Side-chain changes in a minibinder against a bacterial Imm33-like domain-containing protein

The surface covered by the binder was a patch of aromatic and aliphatic side chains on the strands of a bacterial Imm33-like domain-containing protein, bordered by loops that mixed charged and hydrophobic residues. The binder was a helical protein of 88 residues. All structures and outcomes described here were computed, and none was confirmed by experiment.

Target sequence: MNWNLQQQRQKAFCEAMSSEFYAVAPDQKVGISRNILEAALPIYGLRIAPEGDSNGWYIWAGRELSLFEDFFLPLHVKHLDDWSPDVVKFLALAPGWRFIKAGDYENVWFDENLLPPGNVADQA

Starting binder sequence: SLEAAIQNQAVMIFVLYGKAKDAEFSAGELKKVRKRTAKLLKILKKMIKEEKKAAGPKSKNTLYLKKAYDAAQKLYDKITKMIKKLEQ

The two are predicted to dock like this:
Amino acid sequence: MNWNLQQQRQKAFCEAMSSEFYAVAPDQKVGISRNILEAALPIYGLRIAPEGDSNGWYIWAGRELSLFEDFFLPLHVKHLDDWSPDVVKFLALAPGWRFIKAGDYENVWFDENLLPPGNVADQA
Amino acid sequence: SLEAAIQNQAVMIFVLYGKAKDAEFSAGELKKVRKRTAKLLKILKKMIKEEKKAAGPKSKNTLYLKKAYDAAQKLYDKITKMIKKLEQ
């Protein structure tokens, strides 16, 4: 996949949603559930603050969201098109954004509860 | 929505548990995970109550939410045991 073309699509989508363009790099990682490969629907995603080599995206399929430590696998952004091409356009949405995607159905919105309220909330 | 709130807490628990593991499961980091798990249990309890009323106690969604509640409770108890062992 042409990454420059993907970034152009990401920029256009961020403009349409009035989101800051929060770029991702192909060597950064998302957390992604294995059942994405099984074509389970809907596909959910949410972005928290990036940390380390994670760009903050967590992407999964179906309603089921496990508390097990192995539910999300690290995946480099450059391989995401192989797993779920329909979500690549969302990747530059800023932390706080989330989506639901199922074929033609698409819902994308900002959720301030994904943003840290500061150090006090994390300590409490 | 309550479903979005459940998803937020589950992802945050996953992230915080990973941080606790990287910190060799210090009691302080485990307390952060447990606090988030308690918040998730509260949200799940509320959503189970609403789903029972809307669709009955044996509906597919009610049973799914109860399974999620049981998993969160098991995590909470596991973390509590880990903290007790560290603090004697």
């Amino acid at each position: 996949m042409n990454w420059n073309l993907q970034q152009q699509r990401q920029k256009a989508f961020c403009e349409a949603m009035s989101s800051e363009f929060y770029a991702v790099a192909p060597d950064q990682k998302v957390g992604i559930s294995r059942n994405i490969l099984e074509a389970a629907l809907p596909i959910y995603g949410l972005r928290i603050a990036p940390e380390g080599d994670s760009n903050g995206w967590y992407i999964w399929a179906g309603r089921e969201l496990s508390l097990f430590e192995d539910f999300f696998l690290p995946l480099h952004v450059k391989h995401l098109d192989d797993w779920s091409p329909d979500v690549v356009k969302f990747l530059a949405l800023a932390p706080g954004w989330r989506f639901i995607k199922a074929g033609d159905y698409e819902n994308v919105w900002f959720d301030e509860n994904l943003l840290p309220p500061g150090n006090v909330a994390d300590q409490a | 929505s309550l479903e979005a709130a459940i998803q937020n807490q589950a992802v945050m628990i996953f992230v915080l548990y990973g941080k606790a593991k990287d910190a060799e499961f210090s009691a302080g980091e485990l307390k952060k995970v447990r606090k988030r798990t308690a918040k998730l249990l509260k949200i799940l309890k509320k959503m189970i109550k609403e789903e029972k009323k809307a669709a009955g106690p044996k509906s597919k969604n009610t049973l799914y939410l109860k399974k999620a509640y049981d998993a969160a409770q098991k995590l909470y108890d596991k973390i509590t045991k880990m903290i007790k062992k560290l603090e004697q």

In the starting design, the first running best, helix 1 lay across the target's Y44, L46, Y58 and W60. Helices 2 and 3 met the target's R63, E64 and L67.

(1) The first mutant carried V11M, changing a helix 1 valine that rested against the target's L46, Y58 and F72. Computed binding went down sharply. The mutant could not be placed reliably on the target, so the methionine's contacts were unknown. Since both residues are hydrophobic, the likely problem was shape, with a longer chain overfilling a space suited to valine.

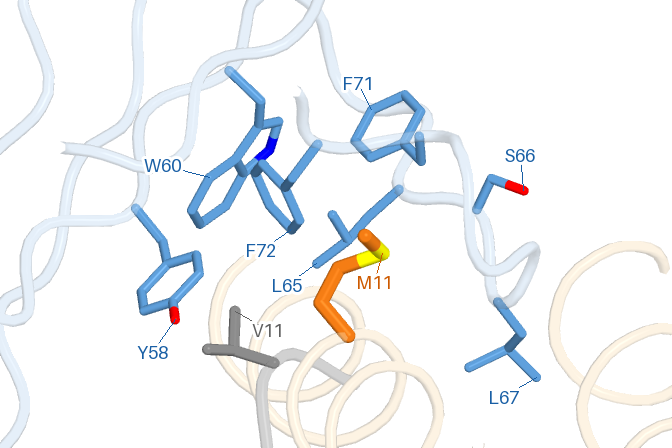
V11M laid onto the earlier pose, with the old side chain gray, the new one orange and target residues, including Y58, W60 and F72, blue. The close-ups each come from a single predicted structure, whose polar contacts are dashed; the text counts only contacts that most of the models share.

(2) M47D placed an acid in helix 2, where the methionine had made no lasting contact with the target. This mutant was expected to be a much weaker binder. No dependable complex emerged, and the contacts did not explain the loss. One possibility was that methionine helped hold the binder's helices together, a role poorly served by a charge.

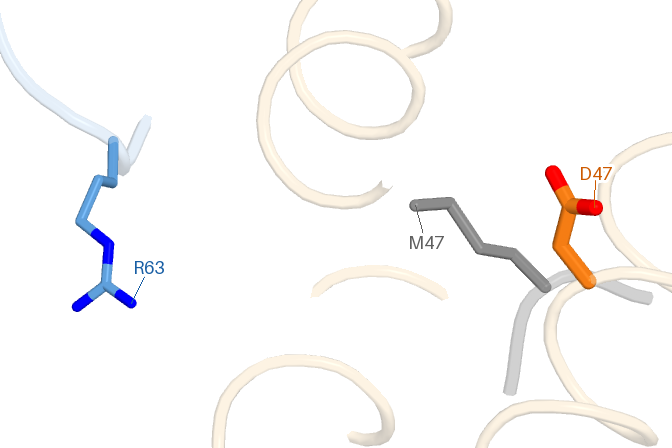
The binder's M47D change, shown with the target's R63.

(3) V15E replaced a helix 1 valine that lay against the target's Y58. The change was predicted to weaken binding greatly, and the binder's position became uncertain. A carboxylate is costly to remove from water, and the aromatic ring probably offered little in return.

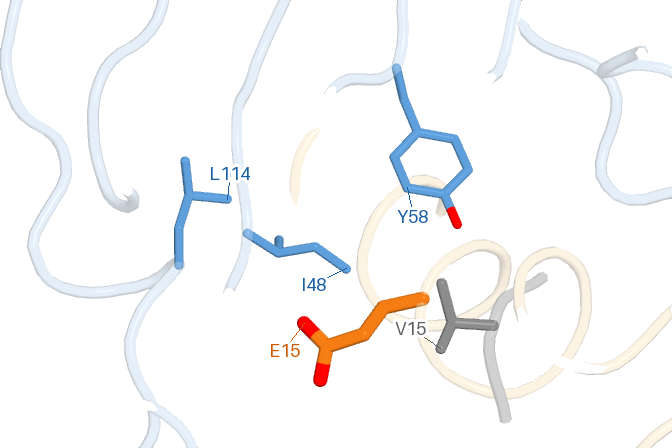
V15E with the target's I48, Y58 and L114.

(4) In A4D, the residue changed was a helix 1 alanine that only grazed the target's R98. The mutant was predicted to bind far worse. It had no well-defined placement, which left the cause unclear; having an arginine nearby was evidently not enough to make an acid favorable.

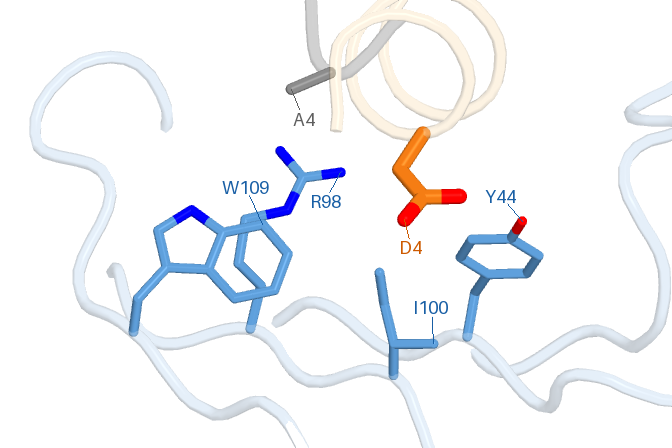
A4D superimposed on the earlier pose, with the target's Y44, R98 and W109.

(5) Q7W and I13F introduced aromatic rings into helix 1. Q7 had touched the target's Y44, W60 and L65 and hydrogen bonded to R98, while I13 had leaned on the target's L67. Together the changes were expected to hurt severely, and no reliable complex was obtained. Crowding by either ring, or loss of the bond to R98, could have been responsible.

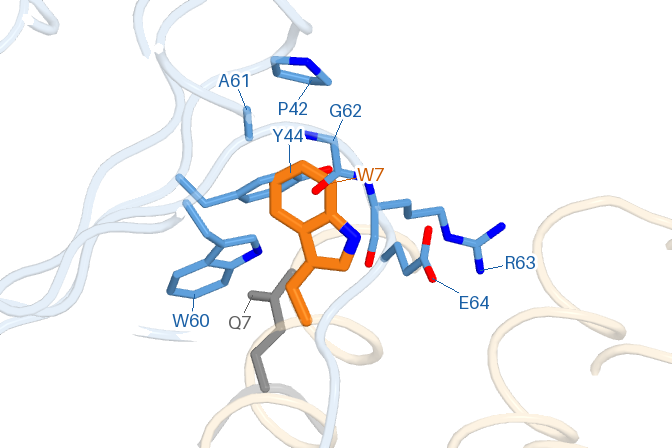
Q7W laid onto the earlier pose, with the target's Y44, W60 and R63.

(6) N8F exchanged a helix 1 asparagine that hydrogen bonded to the target's R98 and D111 and touched L114. Computed binding went down by a wide margin, with no trustworthy placement. An amide can both donate and accept hydrogen bonds, so a phenyl ring probably left these charged target residues without a partner.

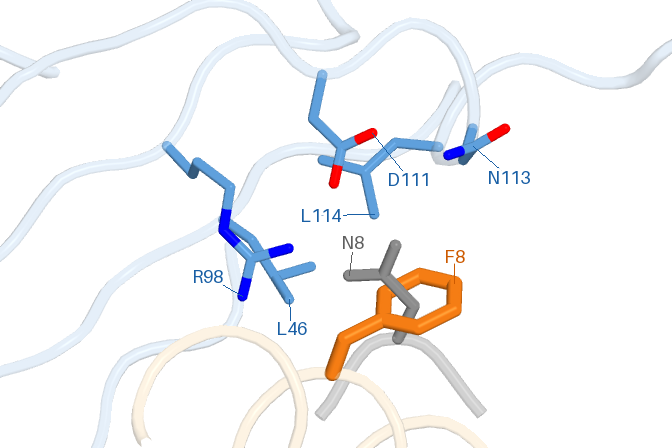
N8F superimposed on the earlier pose, with the target's R98, D111 and L114.

(7) The next mutant combined F14Y in helix 1 with K32F in helix 2. F14 had sat against the target's Y58, E69 and F72, whereas K32 had no regular partner on the target. A far weaker binder was expected, and its contacts could not be assigned. The added hydroxyl may have fitted poorly, although an effect of K32F could not be excluded.

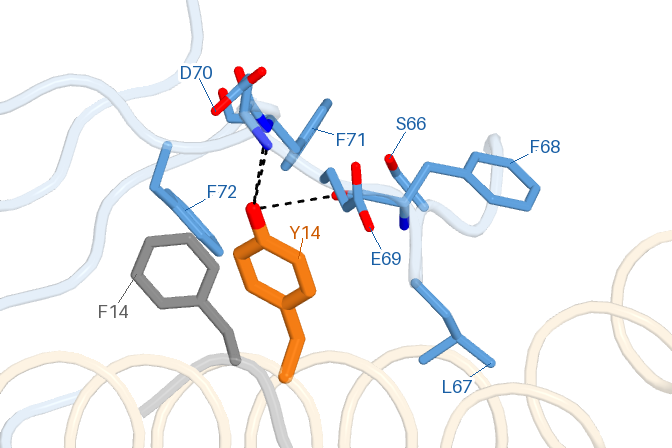
F14Y with the target's S66, L67, E69 and F72.

(8) A4R and M47R put arginines at the alanine that skimmed the target's R98 and at the helix 2 methionine that lacked a lasting contact. The pair was predicted to weaken binding greatly. R4 lay against the target's W109, R47 found no stable partner, and the binder shifted, separating its E3 from the target's R63 and its Q7 from Y44. The result was consistent with position 47 tolerating charge poorly, but neither change was isolated.

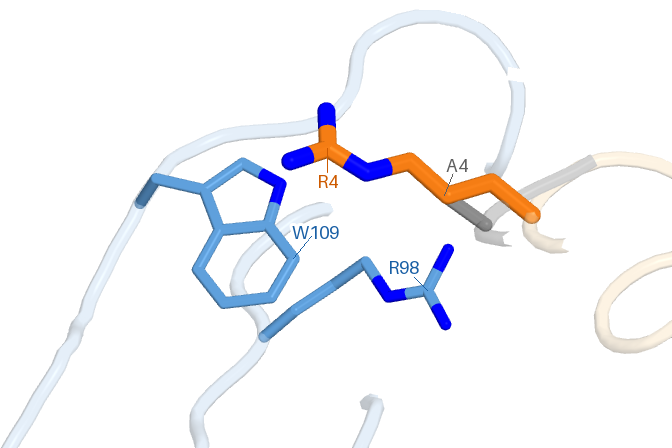
A4R with the target's R98 and W109.

(9) V15M lengthened the helix 1 side chain that met the target's Y58. This mutant was predicted to bind worse, and the starting design remained the running best. The methionine reached the target's I48 instead, and the binder's V11 lost F72. New contacts, from the binder's M12 to L114 and from its K39 to D122 through a salt bridge, did not compensate. Taken with V15E, this suggested that a compact hydrophobic residue sat best over Y58.

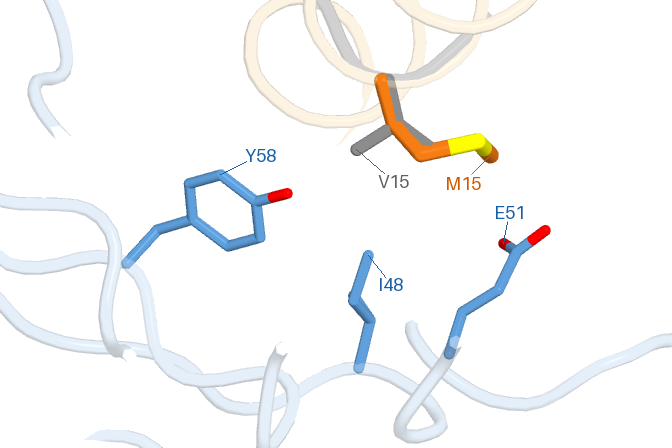
V15M with the target's I48, E51 and Y58.

(10) Q7K replaced the glutamine that touched the target's Y44, W60 and L65 and bonded to R98, while L65I altered the binder's own L65, a helix 3 residue without a persistent target contact. Computed binding went down steeply, and no placement was dependable. Repulsion between lysine and R98 was a plausible cause, but the branched isoleucine might also have disturbed helix 3.

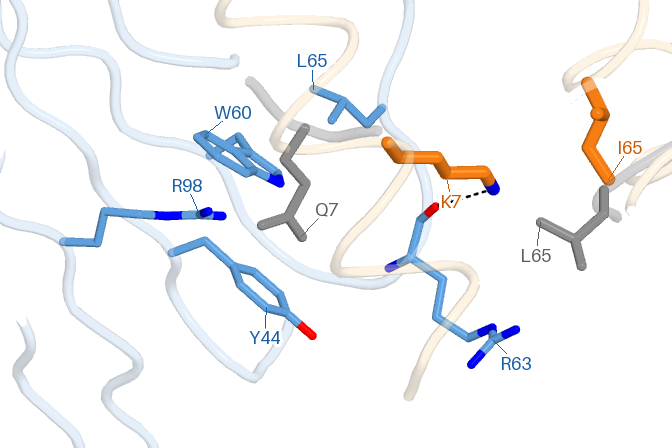
The binder's Q7K and L65I changes, with the target's Y44, W60, R63 and R98.

(11) F14H changed the ring that lay against the target's Y58, E69 and F72, and E29S changed a helix 2 glutamate with no lasting target contact. This mutant was expected to be a stronger binder and became the running best. H14 hydrogen bonded to the backbone of the target's S66 and touched L67 and F72. S29 stayed unengaged, and the binder's M12 lost the target's I48. Histidine probably suited this loop by offering both a flat ring and a polar nitrogen, although its share could not be separated from that of E29S.

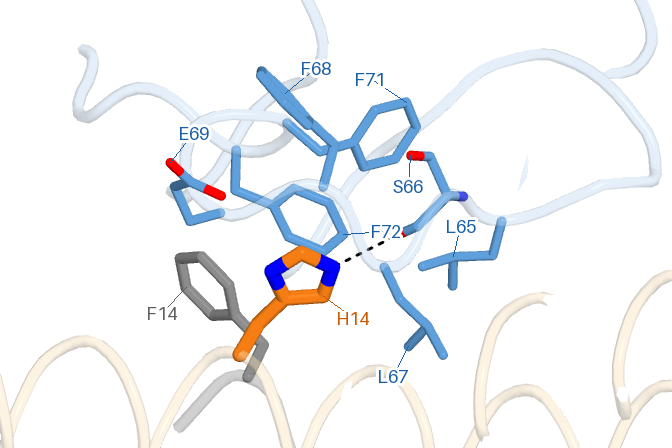
F14H with the target's S66, L67, E69 and F72.

(12) On that background, Y17R replaced a helix 1 tyrosine resting on the target's E69. Computed binding went up, and the change was carried forward with F14H and E29S. R17 kept the E69 contact and hydrogen bonded to the backbone of the target's L67. Its long, positive side chain seemed well matched to an acidic loop with an accessible carbonyl. Elsewhere, the binder's E3 gained a hydrogen bond to Y44, its V15 reached I48 and its R36 reached Q123, while its V11, I13 and N61 lost their links to F72, L67 and R63, respectively.

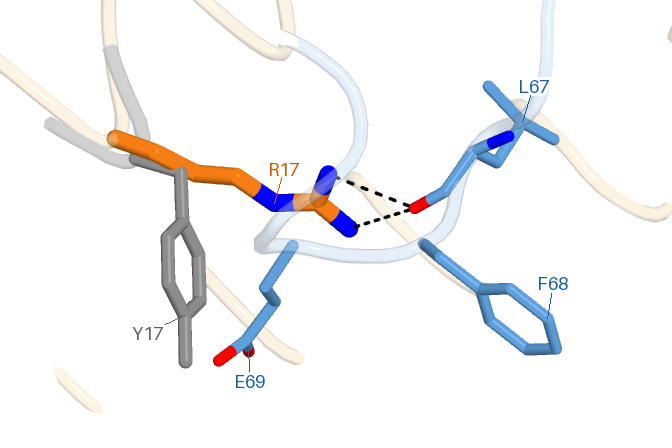
Y17R with the target's L67, F68 and E69.

(13) R36M removed the charge from a helix 2 residue that touched the target's Q123. Computed binding stayed about level, so the running best was retained. M36 lay against the target's A121, which the binder's K19 now also touched, forming a hydrogen bond to its backbone. One set of loop contacts appeared to have been traded for another of similar worth.

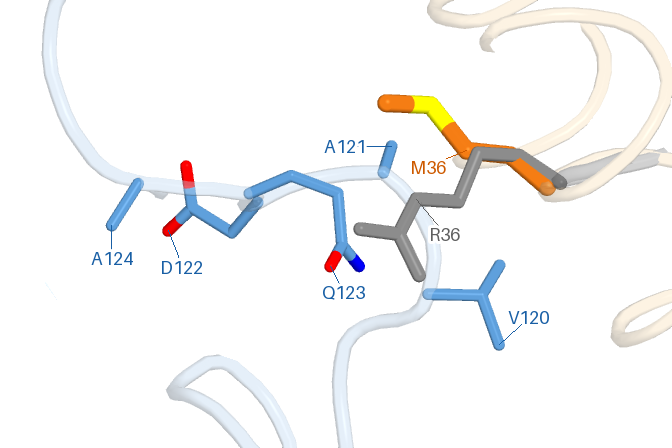
R36M with the target's loop from V120 to A124.

(14) Q7E was paired with R36Y. In the running best, Q7 touched the target's Y44 and W60 and bonded to R98, and R36 met Q123. The mutant was predicted to bind about equally well and was not kept. E7 formed a salt bridge with R98 and held W60 but not Y44, while Y36 spread over the target's V120, Q123 and A124. The binder's K19 gained A124 and backbone hydrogen bonds to A121 and D122, but its E3 lost the bond to Y44 and its V11 lost W60. Gains and losses may have cancelled.

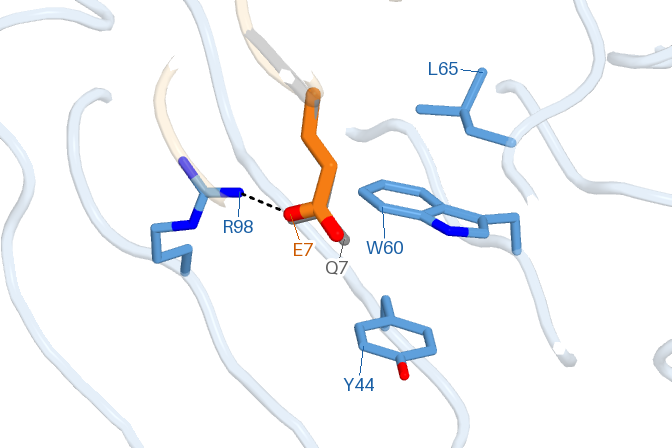
Q7E with the target's Y44, W60, L65 and R98.

(15) K19Y replaced the helix 1 lysine that formed a salt bridge with the target's E51. The change was expected to hurt. The binder took up a different pose, in which Y19 lay against the target's Y44, W60 and L65 and hydrogen bonded to W60 and the backbone of G62. The tyrosine thus occupied the patch formerly held by the binder's Q7, and its contacts probably could not repay the loss of the earlier arrangement.

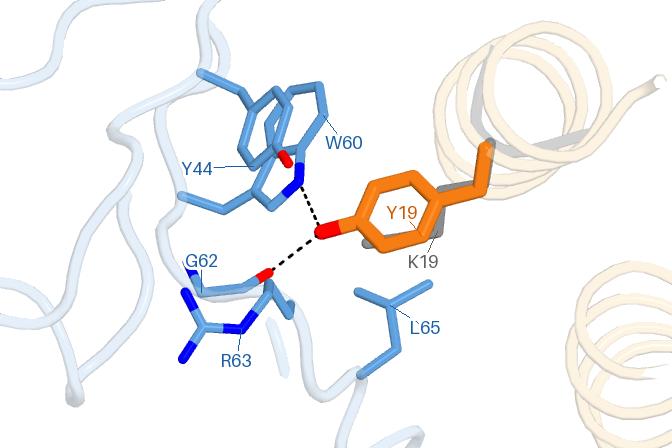
K19Y, with the old binder laid onto the new pose, beside the target's Y44, W60, G62 and L65.

(16) E3A shortened a helix 1 glutamate that hydrogen bonded to the target's Y44, and K67E reversed the charge of a helix 3 lysine that brushed the target's L67. There was little movement in computed binding, and neither change was adopted. A3 made no lasting contact, and the binder's E67 sat near the similarly charged E64 of the target. Both sites were perhaps exposed enough for water to soften these effects.

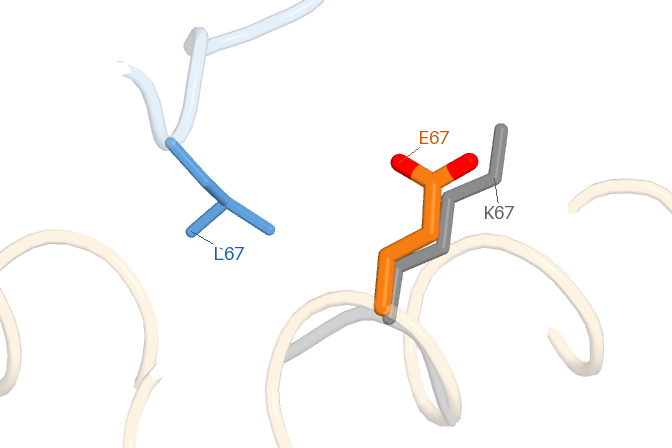
The binder's K67E change, with the target's L67.

(17) E3V altered the same glutamate alone, again replacing the partner of the target's Y44. It was expected neither to help nor to hurt, and the running best stood. Valine did not settle against the target, supporting the inference that this hydrogen bond contributed little.

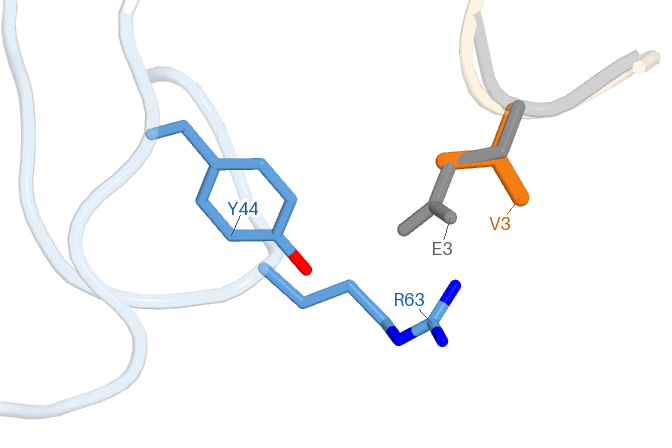
E3V with the target's Y44 and R63.

(18) A4D was made again, now on a running best whose A4 lightly touched the target's R98 and D111. Predicted binding was essentially unchanged, and alanine was retained. D4 lay against the target's R98 and W109 and hydrogen bonded to W109, gains possibly offset by the nearby negative charge of D111 and the lost bond between the binder's E3 and Y44. The contrast with the fourth mutant suggested that the cost of a change depended on the rest of the design.

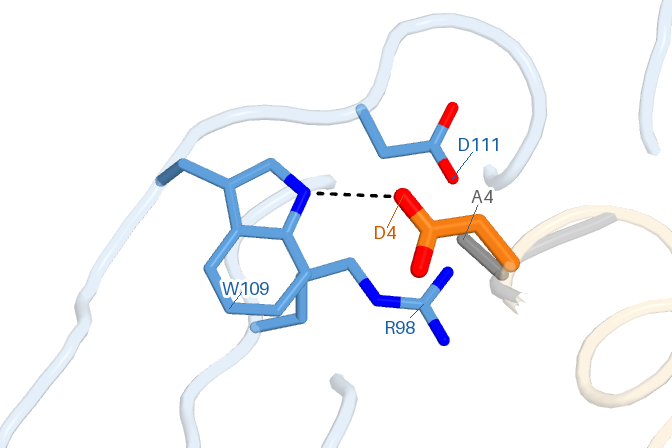
A4D with the target's R98, W109 and D111.

The best design overall was the twelfth mutant, which carried F14H, Y17R and E29S and was predicted to bind far better than the starting design.

Final binder sequence: SLEAAIQNQAVMIHVLRGKAKDAEFSAGSLKKVRKRTAKLLKILKKMIKEEKKAAGPKSKNTLYLKKAYDAAQKLYDKITKMIKKLEQ

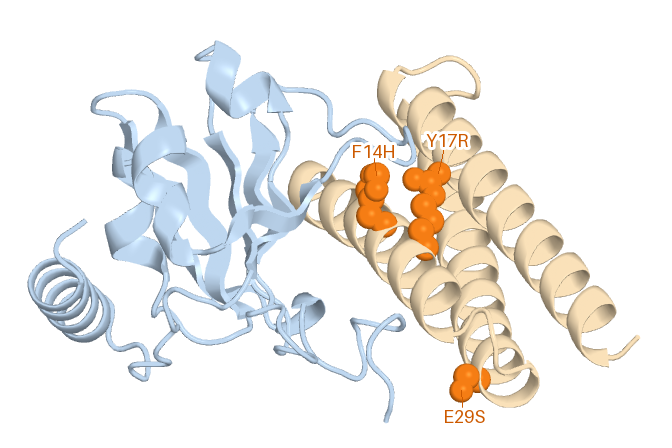
The final complex, with the target pale blue, the binder pale orange and the side chains changed by F14H, Y17R and E29S as orange spheres.

The predictions favored an interface carried by helix 1, with compact hydrophobic residues at binder positions 11 and 15 over the target's L46, I48, Y58 and W60. They favored an amide at position 8 for the target's R98 and D111, and a hydrogen bond acceptor at position 7 for R98. Along the target's loop from S66 to F72, they preferred side chains that both packed and bonded to the backbone: arginine at 17 and histidine at 14, the latter tested only with E29S. Positions 3 and 36 tolerated the alternatives tried, while aspartate at 4 depended on the background. The predictions argued against longer side chains at 11 and 15, an acid at 15, aromatic replacements for N8 or K19, and charge at 47, even though M47 had no lasting target contact. Tryptophan or lysine at 7 and tyrosine at 14 also appeared unfavorable, on the weaker evidence of paired changes.